Redesigning an antibody against a bacterial stress-response protein

The target is a bacterial stress-response A/B barrel domain-containing protein.

Target sequence: MFIHSVYFWLKPALSAQDHQTFLEGIASLTEIETVAHGYWGKPAATDRPIIEKGYSYGLVLVFKDQEAHDAYQVDPVHDLFRERCSPFWNRVTIFDTVQEA

Starting antibody Fv, numbered sequentially along each chain: VH: QVQLVQSGAEVKKPGASVKVSCKGSGYTFTKFFIHWVRQAPGQRLEWIGEIYVKFSLSKYNQKFKGRVTLTVDISASTAYMELSSLRSEDTAVYYCARSDGRSSGEYKIGIWGQGTLVTVSS VL: DVVMTQSPLSLPVTPGEPASISCRSSQSLLTKVGVTRLNWYLQKPGQSPQLLIYGASNRASGVPDRFSGSGSGTDFTLKISRVEAEDVGVYYCMQSIQSPYTFGQGTKVEIK

Folding the sequences together gives this model.
């Protein structure tokens, strides 16, 4: 399994419409054919000091393998998301994890 | 059979707006992109923009930003392109075309509507 | 914008003979997964464009095998092994590596 975890820090002054567009964009990524499982949402209400809570939304996508992830990266839906939604964030952090045998 | 059927020809004056429709049939409308492409007389094809139907997500050729809006009506299986502030150089045949979102980055824009002539004259 | 340049712009042909059309892009059309974002279209007189080739070399459904595409990076070729009368029209290459998607100038193929 290849696990693609993405955390977005949105710009603080986004209009309601732009924020909604971002949510539609994130949701569209979970429906890309090579995505086995996709989940997204806001930071959980947890408060331990080591927990990163500064992001606006997290996205976790599970792929069968790296080939499926690479196909996702060049999917037309992914291209659209980046072009339409990349102006909406200040920062993105990505963690790519391969399941150990 | 997969089809895209567009609305009829339009004659407009400079400064007006036009809204062209594109009705899809014979396939699941929400699974695909609709692209809009125009061709002025004797000129090359020019991509205007695209919309991912299910999520109403669109992007545009920057040349048209601020003047073009792409929308969909899923219940009617119809896409629309509205172009505002028309000028004489907007006279062209406007096409809608479908691409498969599953093509692994190949962008198979393979099913085209019949075209809609928009004439802008004073 | 990615500039697409076709040559020749006019190509008179004799039926039964081969034809070749060149397309050059101002930047590479190759994705990191090895997919090339280059399509070829034929627009017959009075008709909408029809897809001939996608991914530089793959024939679209229903396209005769006399049409073939080749090339990589920035240089691409469409070949017609034996031109038929029904092949007349304007041929366009198109890139989809970068928005806005752009077309070449067109190559008009006509029977001489």
């Amino acid at each position: 399994m290849f696990i693609h975890s993405v955390y977005f820090w949105l710009k603080p002054a986004l209009s309601a419409q732009d924020h909604q567009t971002f949510l539609e964009g994130i949701a569209s990524l979970t429906e890309i054919e090579t995505v086995a499982h996709g989940y997204w949402g806001k930071p959980a209400a947890t408060d331990r000091p080591i927990i990163e809570k500064g992001y606006s939304y997290g996205l976790v996508l599970v792929f069968k393998d790296q080939e499926a992830h690479d196909a996702y990266q060049v999917d037309p839906v992914h291209d659209l998301f980046r072009e339409r939604c990349s102006p909406f964030w200040n920062r993105v952090t990505i963690f790519d994890t391969v399941q150990e045998a | 059979q997969v089809q895209l059927v567009q609305s009829g020809a339009e004659v407009k004056k400079p400064g007006a707006s036009v809204k062209v429709s594109c009705k899809g049939s014979g396939y699941t409308f929400t699974k695909f992109f609709i692209h809009w492409v125009r061709q002025a007389p004797g000129q090359r094809l020019e991509w205007i923009g695209e919309i991912y139907v299910k999520f109403s997500l669109s992007k545009y050729n920057q040349k048209f930003k601020g003047r073009v809006t792409l929308t969909v009506d899923i219940s009617a299986s119809t896409a629309y392109m509205e172009l505002s502030s028309l000028r004489s150089e907007d006279t062209a045949v406007y096409y809608c075309a479908r691409s498969d979102g599953r093509s692994s980055g190949e962008y198979k824009i393979g099913i085209w509507g019949q075209g809609t002539l928009v004439t802008v004259s004073s | 914008d990615v500039v697409m340049t076709q040559s020749p712009l006019s190509l008179p042909v004799t039926p039964g003979e081969p034809a070749s059309i060149s397309c050059r892009s101002s930047q590479s059309l190759l994705t990191k997964v090895g997919v090339t974002r280059l399509n070829w279209y034929l627009q017959k007189p009075g008709q909408s464009p029809q897809l001939l080739i996608y991914g530089a070399s793959n024939r679209a459904s229903g396209v005769p095998d006399r049409f073939s595409g080749s090339g990589s990076g920035t240089d691409f070729t469409l070949k017609i092994s034996r031109v038929e009368a029904e092949d007349v029209g304007v041929y366009y290459c198109m890139q989809s590596i970068q928005s806005p998607y752009t077309f070449g100038q067109g190559t008009k193929v006509e029977i001489k």

Every structure and binding effect described here is computed rather than measured.

Is the heavy Y52V + heavy R102Y design a weaker or stronger partner for the target? In the starting antibody, our first working design, heavy Y52 rests against target S28, V77 and L80, while heavy R102 grazes target E33.

Prediction: Much weaker, it appears. No reliable binding arrangement emerges. Valine may be too short to cover the surface under the tyrosine ring, though either replacement could be responsible.

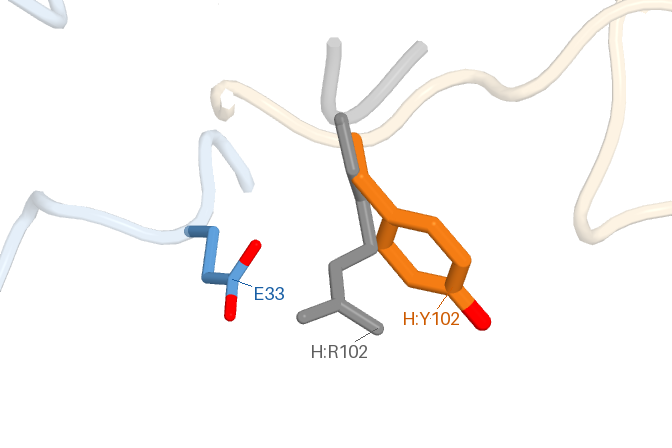
Heavy R102Y near target E33, with the old side chain gray, the new one orange and the target blue. Each close-up shows one of several predicted models, with close polar atoms joined by dashes; the discussion ignores those that don't recur across predictions.

Does heavy G101S + light V33N gain or lose affinity? Heavy G101 brushes target P76, and light V33 sits against target D70 and V74.

Prediction: Neither; affinity is roughly conserved, and the working design stays. The serine lightly touches target D75, P76 and V77, while the asparagine keeps only target V74. Packing against target D70 may be dispensable.

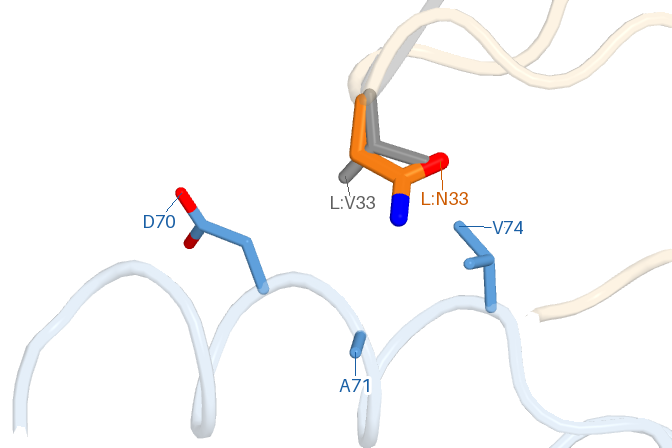
Light V33N beside target D70, A71 and V74.

Does heavy S103N + light S99R hold the target more tightly? Heavy S103 skims target P76, and light S99 hydrogen-bonds to target E83.

Prediction: Seemingly not; its grip loosens sharply, and its position on the target is uncertain. Arginine looks like a natural partner for glutamate, but it may not fit where a small serine does.

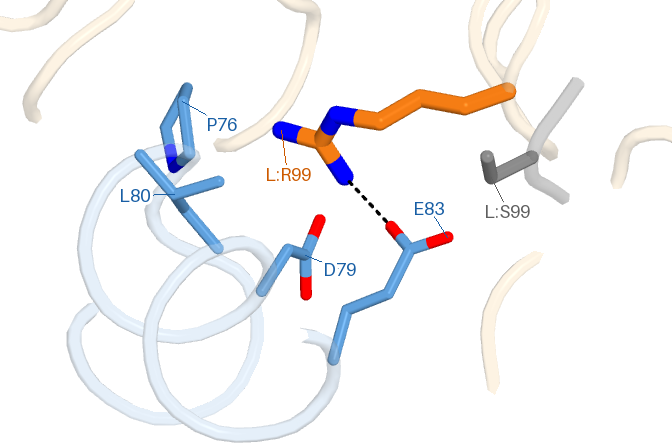
Light S99R with target P76, D79, L80 and E83.

Does heavy L57F + light T31M reduce affinity? Heavy L57 lies against target E24 and L80, while light T31 just reaches target V74.

Prediction: Yes, affinity seems to decrease greatly. There is no dependable structure to inspect. A rigid ring might crowd the leucine's site, but its effect cannot be separated from the methionine's.

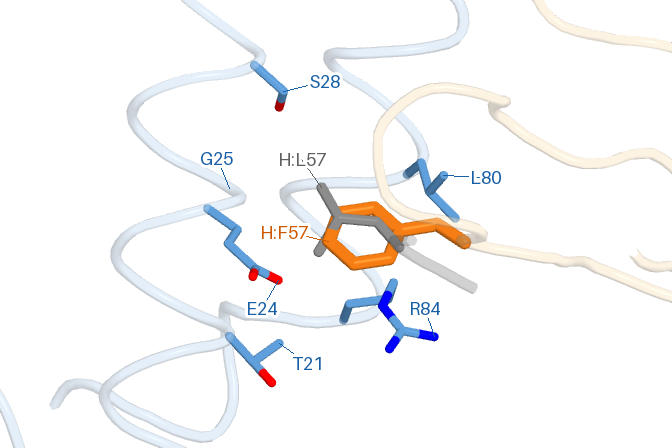
Heavy L57F among target residues including E24, S28 and L80.

True or false: light K32H + light R37Y changes binding very little? Light K32 grazes target Q73 and V74. Light R37 hydrogen-bonds to the backbone of target V74 and forms a salt bridge with target D79.

Prediction: False; binding deteriorates severely, leaving no trustworthy complex. Both replacements remove positive charge near an acidic surface, a plausible cost, and tyrosine cannot reproduce arginine's salt bridge.

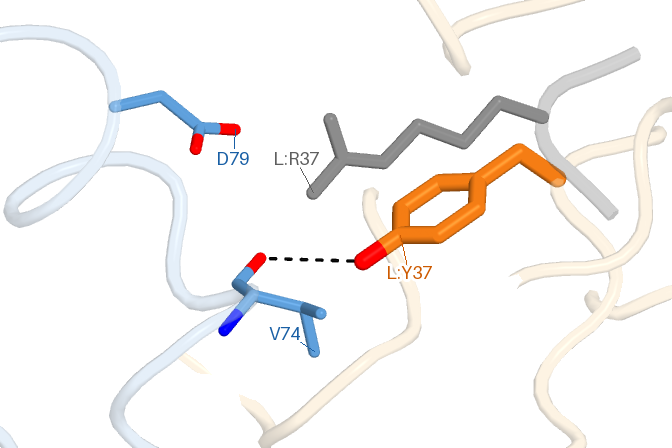
Light R37Y with target V74 and D79.

What is the expected affinity change for heavy S103Y + light V33I? Heavy S103 has slight contact with target P76, and light V33 leans on target D70 and V74.

Prediction: None to speak of, so neither replacement is kept. The isoleucine adds contact with target A71, and the tyrosine brushes target E33, D75 and P76. Both sites seem to have room for larger side chains without rewarding them.

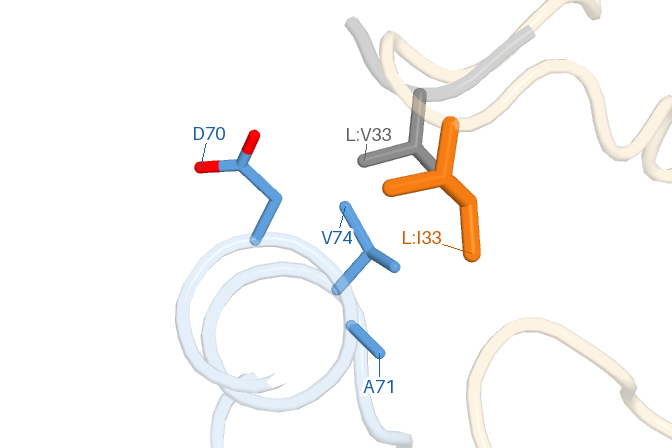
Light V33I beside target D70, A71 and V74.

Is heavy Y52E + heavy S104H a weaker or stronger partner? Heavy Y52 covers target S28, V77 and L80, whereas heavy S104 only skims target V74.

Prediction: Weaker, it appears. The glutamate retains just target L80, and the histidine still skims target V74. The likely cost is trading an aromatic ring for a negative charge over a largely hydrophobic patch.

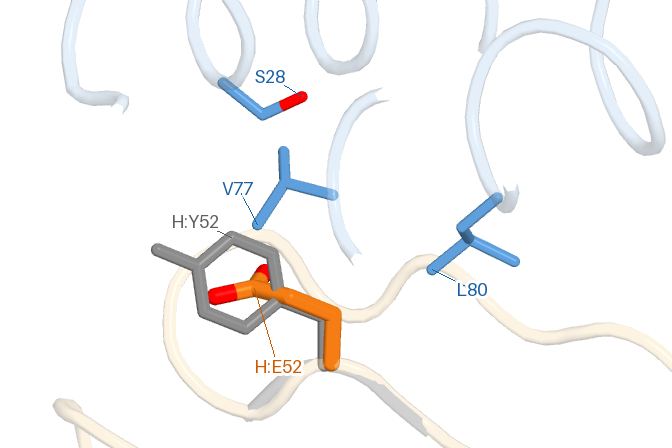
Heavy Y52E with target S28, V77 and L80.

Does heavy Y52R + heavy F55H gain or lose affinity? Heavy Y52 meets target S28, V77 and L80, and heavy F55 lies along target E24, A27, S28 and E31.

Prediction: It loses affinity. The arginine keeps target V77 and L80, loses S28 and forms a salt bridge with E31. The histidine preserves the old packing and hydrogen-bonds to target E24 and E31. These contacts do not readily explain the loss; perhaps polar bonds cannot make up for the tyrosine ring.

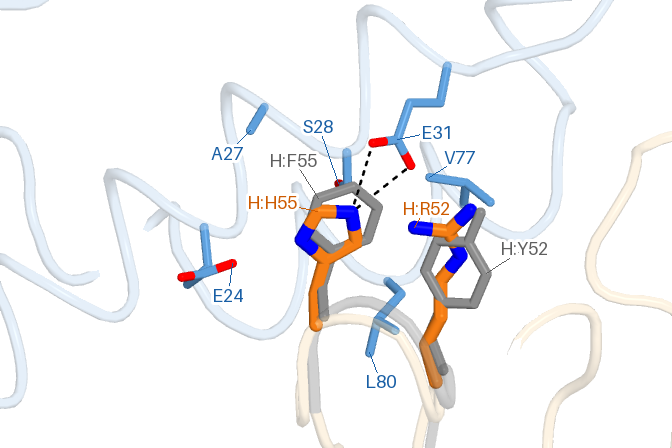
Heavy Y52R + heavy F55H with target E24, S28, E31, V77 and L80.

Does heavy G101Y + heavy S104Y hold on more tightly? Heavy G101 and S104 make only glancing contact with target P76 and V74, respectively.

Prediction: Seemingly not; its grip stays similar, and the working design is unchanged. Heavy Y101 settles against target P76 and V77, while heavy Y104 finds no lasting contact. Extra packing here apparently adds little.

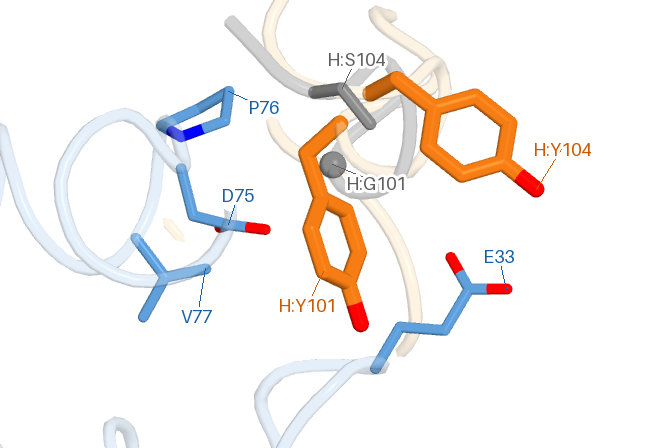
Heavy G101Y + heavy S104Y near target E33, D75, P76 and V77.

Does heavy F33W + heavy Y52R reduce affinity? Both original rings press on target V77 and L80, with heavy F33 also reaching target P76 and heavy Y52 reaching target S28.

Prediction: Yes, affinity seems to fall steeply, and the antibody cannot be placed with confidence. Enlarging one ring while swapping its neighbor for a charged side chain may disrupt their shared hydrophobic contact.

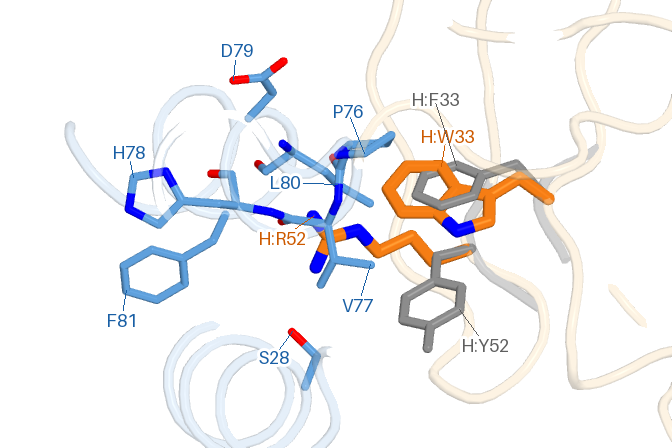
Heavy F33W + heavy Y52R, overlaid on the working design's pose, near target S28, P76, V77 and L80.

True or false: heavy G105A + heavy Y107R changes binding very little? Heavy G105 grazes target V74 and P76. Heavy Y107 rests on target P76 and hydrogen-bonds to target D79.

Prediction: False; binding deteriorates. The arginine keeps target P76 but loses the hydrogen bond, and the alanine makes no stable contact. Light K32 gains packing and a salt bridge with target D70, apparently too little to compensate. A ring may suit the proline better, or the loop may need glycine's flexibility.

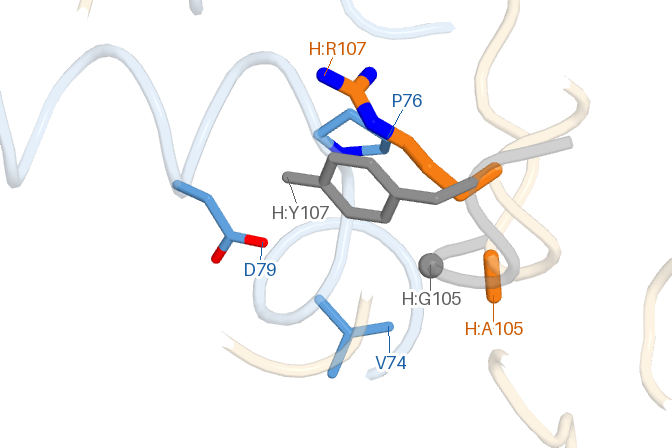
Heavy G105A + heavy Y107R with target V74, P76 and D79.

What affinity change is expected from heavy L57M + light S99I? Heavy L57 contacts target E24 and L80, and light S99 makes its hydrogen bond to target E83.

Prediction: A large decrease, with no convincing bound structure. Isoleucine adds bulk and removes the hydrogen-bonding hydroxyl, while flexible methionine may fit less snugly than leucine. Either could matter.

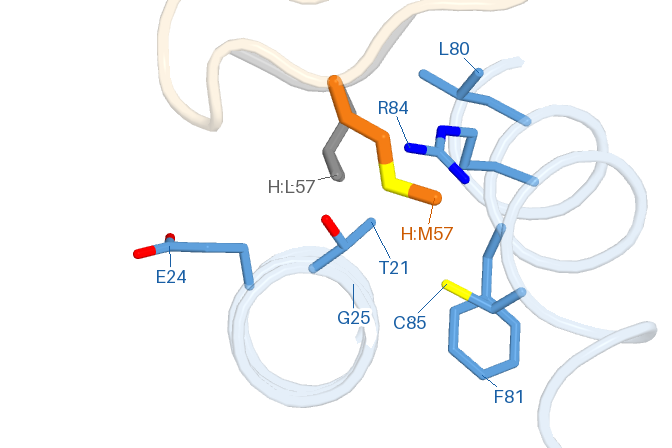
Heavy L57M, overlaid on the working design's pose, near target E24, L80 and R84.

Is heavy F55R + light T31L a weaker or stronger partner? Heavy F55 lies over target E24, A27, S28 and E31, and light T31 brushes target V74.

Prediction: Stronger, it appears, and this becomes the working design. The arginine packs against target E24 and S28 and forms salt bridges with target E24 and E31, while the leucine rests on target V74. Heavy Y52 gains a hydrogen bond to target E31, although heavy Y107 loses its bond to target D79. Charge pairing along the helix and added hydrophobic contact may both help.

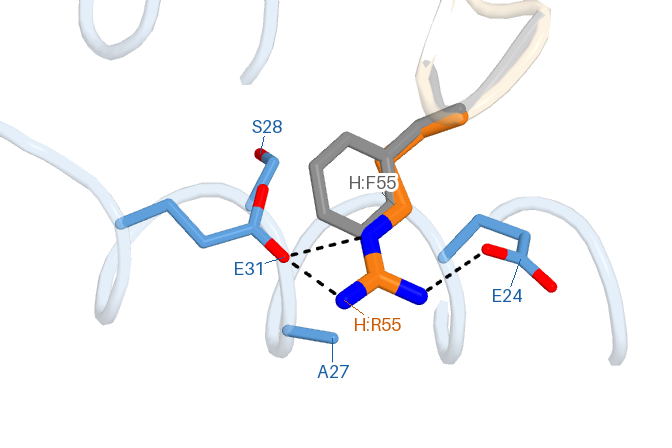
Heavy F55R with target E24, A27, S28 and E31.

Does heavy R55F + light S99R gain or lose affinity against this working design? Heavy R55 bridges target E24 and E31 and contacts target S28, while light S99 now only grazes target E83.

Prediction: It loses a great deal of affinity, and its binding mode is unresolved. Restoring phenylalanine removes the charge behind those salt bridges, and arginine at light 99 may again be too large.

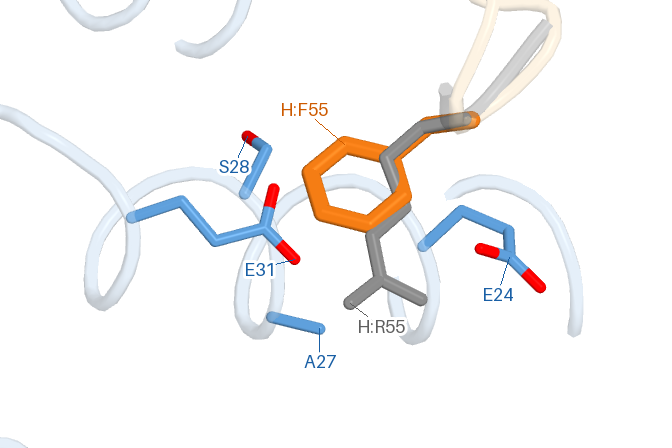
Heavy R55F, overlaid on the working design's pose, with target E24, A27, S28 and E31.

Does heavy S58R + light S99D hold the target more tightly? The backbone of heavy S58 hydrogen-bonds to target R84, and light S99 lightly touches target E83.

Prediction: Seemingly not; its grip loosens greatly. The new arginine loses that bond and merely brushes target L80 and R84, while the aspartate sits close to target E83. Like charges probably repel, possibly at both sites.

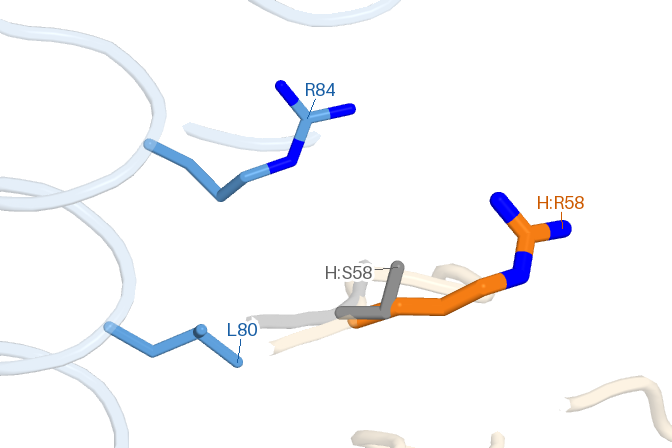
Heavy S58R beside target L80 and R84.

Does heavy K54N + heavy R102W reduce affinity? Heavy K54 lies against target E31 and forms a salt bridge with it, while heavy R102 now rests on target E33.

Prediction: Yes, affinity seems to drop sharply, with no reliable placement on the target. Both replacements remove a positive charge beside a target glutamate, which is a likely cause.

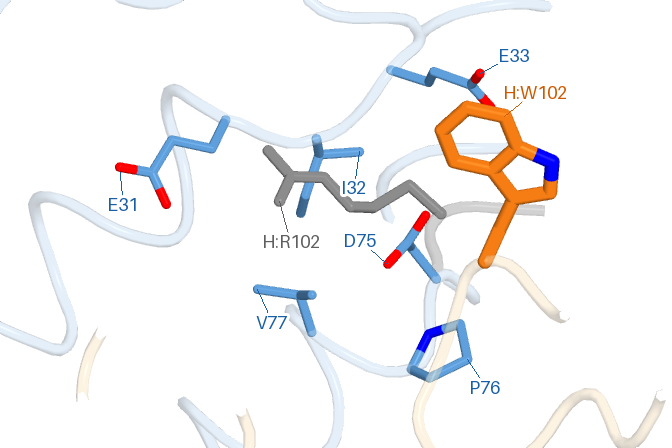
Heavy R102W, overlaid on the working design's pose, near target E31, E33 and P76.

True or false: heavy F33L + heavy S104K changes binding very little? Heavy F33 presses on target P76, V77 and L80, and heavy S104 has no persistent contact.

Prediction: False; binding improves, and both replacements join the working design. The leucine only skims those same residues, and the lysine grazes target V74, so the contacts do not explain the gain. Reduced crowding or longer-range attraction to the acidic surface might contribute.

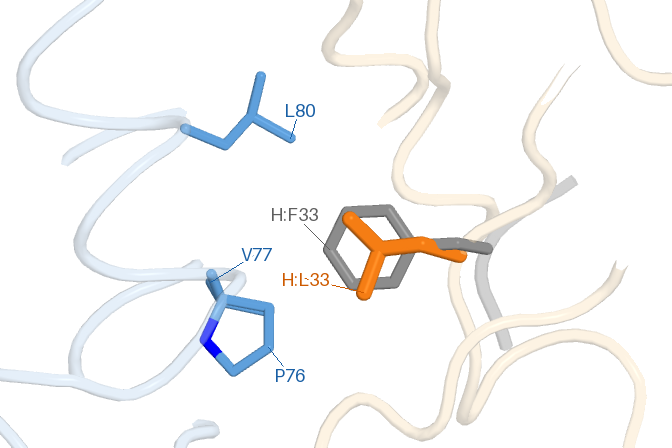
Heavy F33L with target P76, V77 and L80.

What is the expected affinity change for heavy F29S + heavy S99G? Neither heavy F29, in CDR-H1, nor heavy S99, in CDR-H3, consistently touches the target.

Prediction: An increase, and both replacements are kept. Neither new residue makes steady contact, but heavy K31 now packs against target E31 and heavy L33 against target V77, while light S99 loses a hydrogen bond to target E83. The benefit is probably indirect, through a change in how the loops sit.

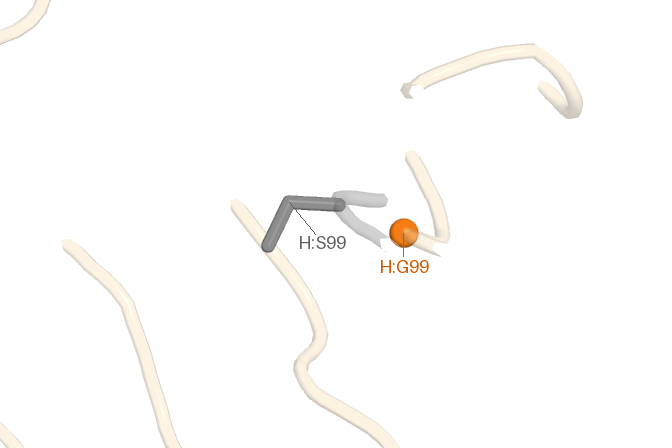
Heavy S99G, with no target residue close enough to draw.

The best design overall carries heavy F29S + heavy F33L + heavy F55R + heavy S99G + heavy S104K + light T31L, and is predicted to bind far better than the starting antibody.

Final sequence: VH: QVQLVQSGAEVKKPGASVKVSCKGSGYTSTKFLIHWVRQAPGQRLEWIGEIYVKRSLSKYNQKFKGRVTLTVDISASTAYMELSSLRSEDTAVYYCARGDGRSKGEYKIGIWGQGTLVTVSS VL: DVVMTQSPLSLPVTPGEPASISCRSSQSLLLKVGVTRLNWYLQKPGQSPQLLIYGASNRASGVPDRFSGSGSGTDFTLKISRVEAEDVGVYYCMQSIQSPYTFGQGTKVEIK

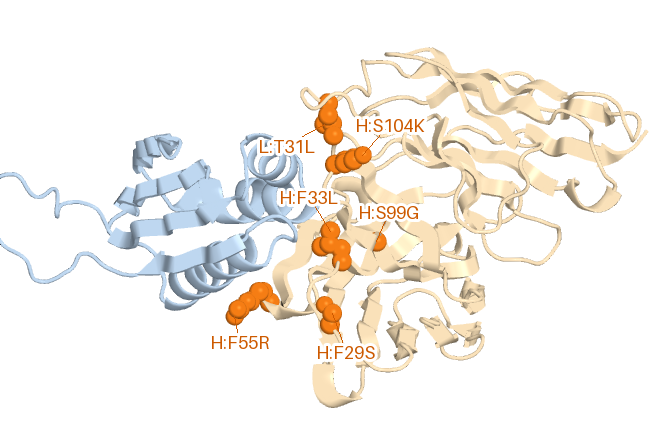
The whole final complex, with the target pale blue, the antibody pale orange and the side chains that differ from the start as orange spheres.

So what does this target want? The predictions favor hydrophobic contact with target V74, P76, V77 and L80, bordered by positive charge. Heavy Y52 and Y107 supply aromatic rings, while heavy L33, heavy L57, light L31 and light V33 supply aliphatic side chains. Around them, heavy K54 and R55 pair with target E31, heavy R55 also with target E24, and heavy K59 with target E83. Light R37 hydrogen-bonds to the backbone of target V74, and the backbone of heavy S58 to target R84.

The predictions disfavor designs that replace tyrosine at heavy 52 or 107, leucine at heavy 57, or the small serines at heavy 58 and light 99, as well as those that strip the charge from heavy K54 or light R37. Extra bulk at heavy 101 or 103 brings no evident benefit. Because the replacements come in pairs, these individual preferences remain inferences. Together they favor covering the hydrophobic patch without crowding it, and meeting the target's glutamates with lysine or arginine where there is room.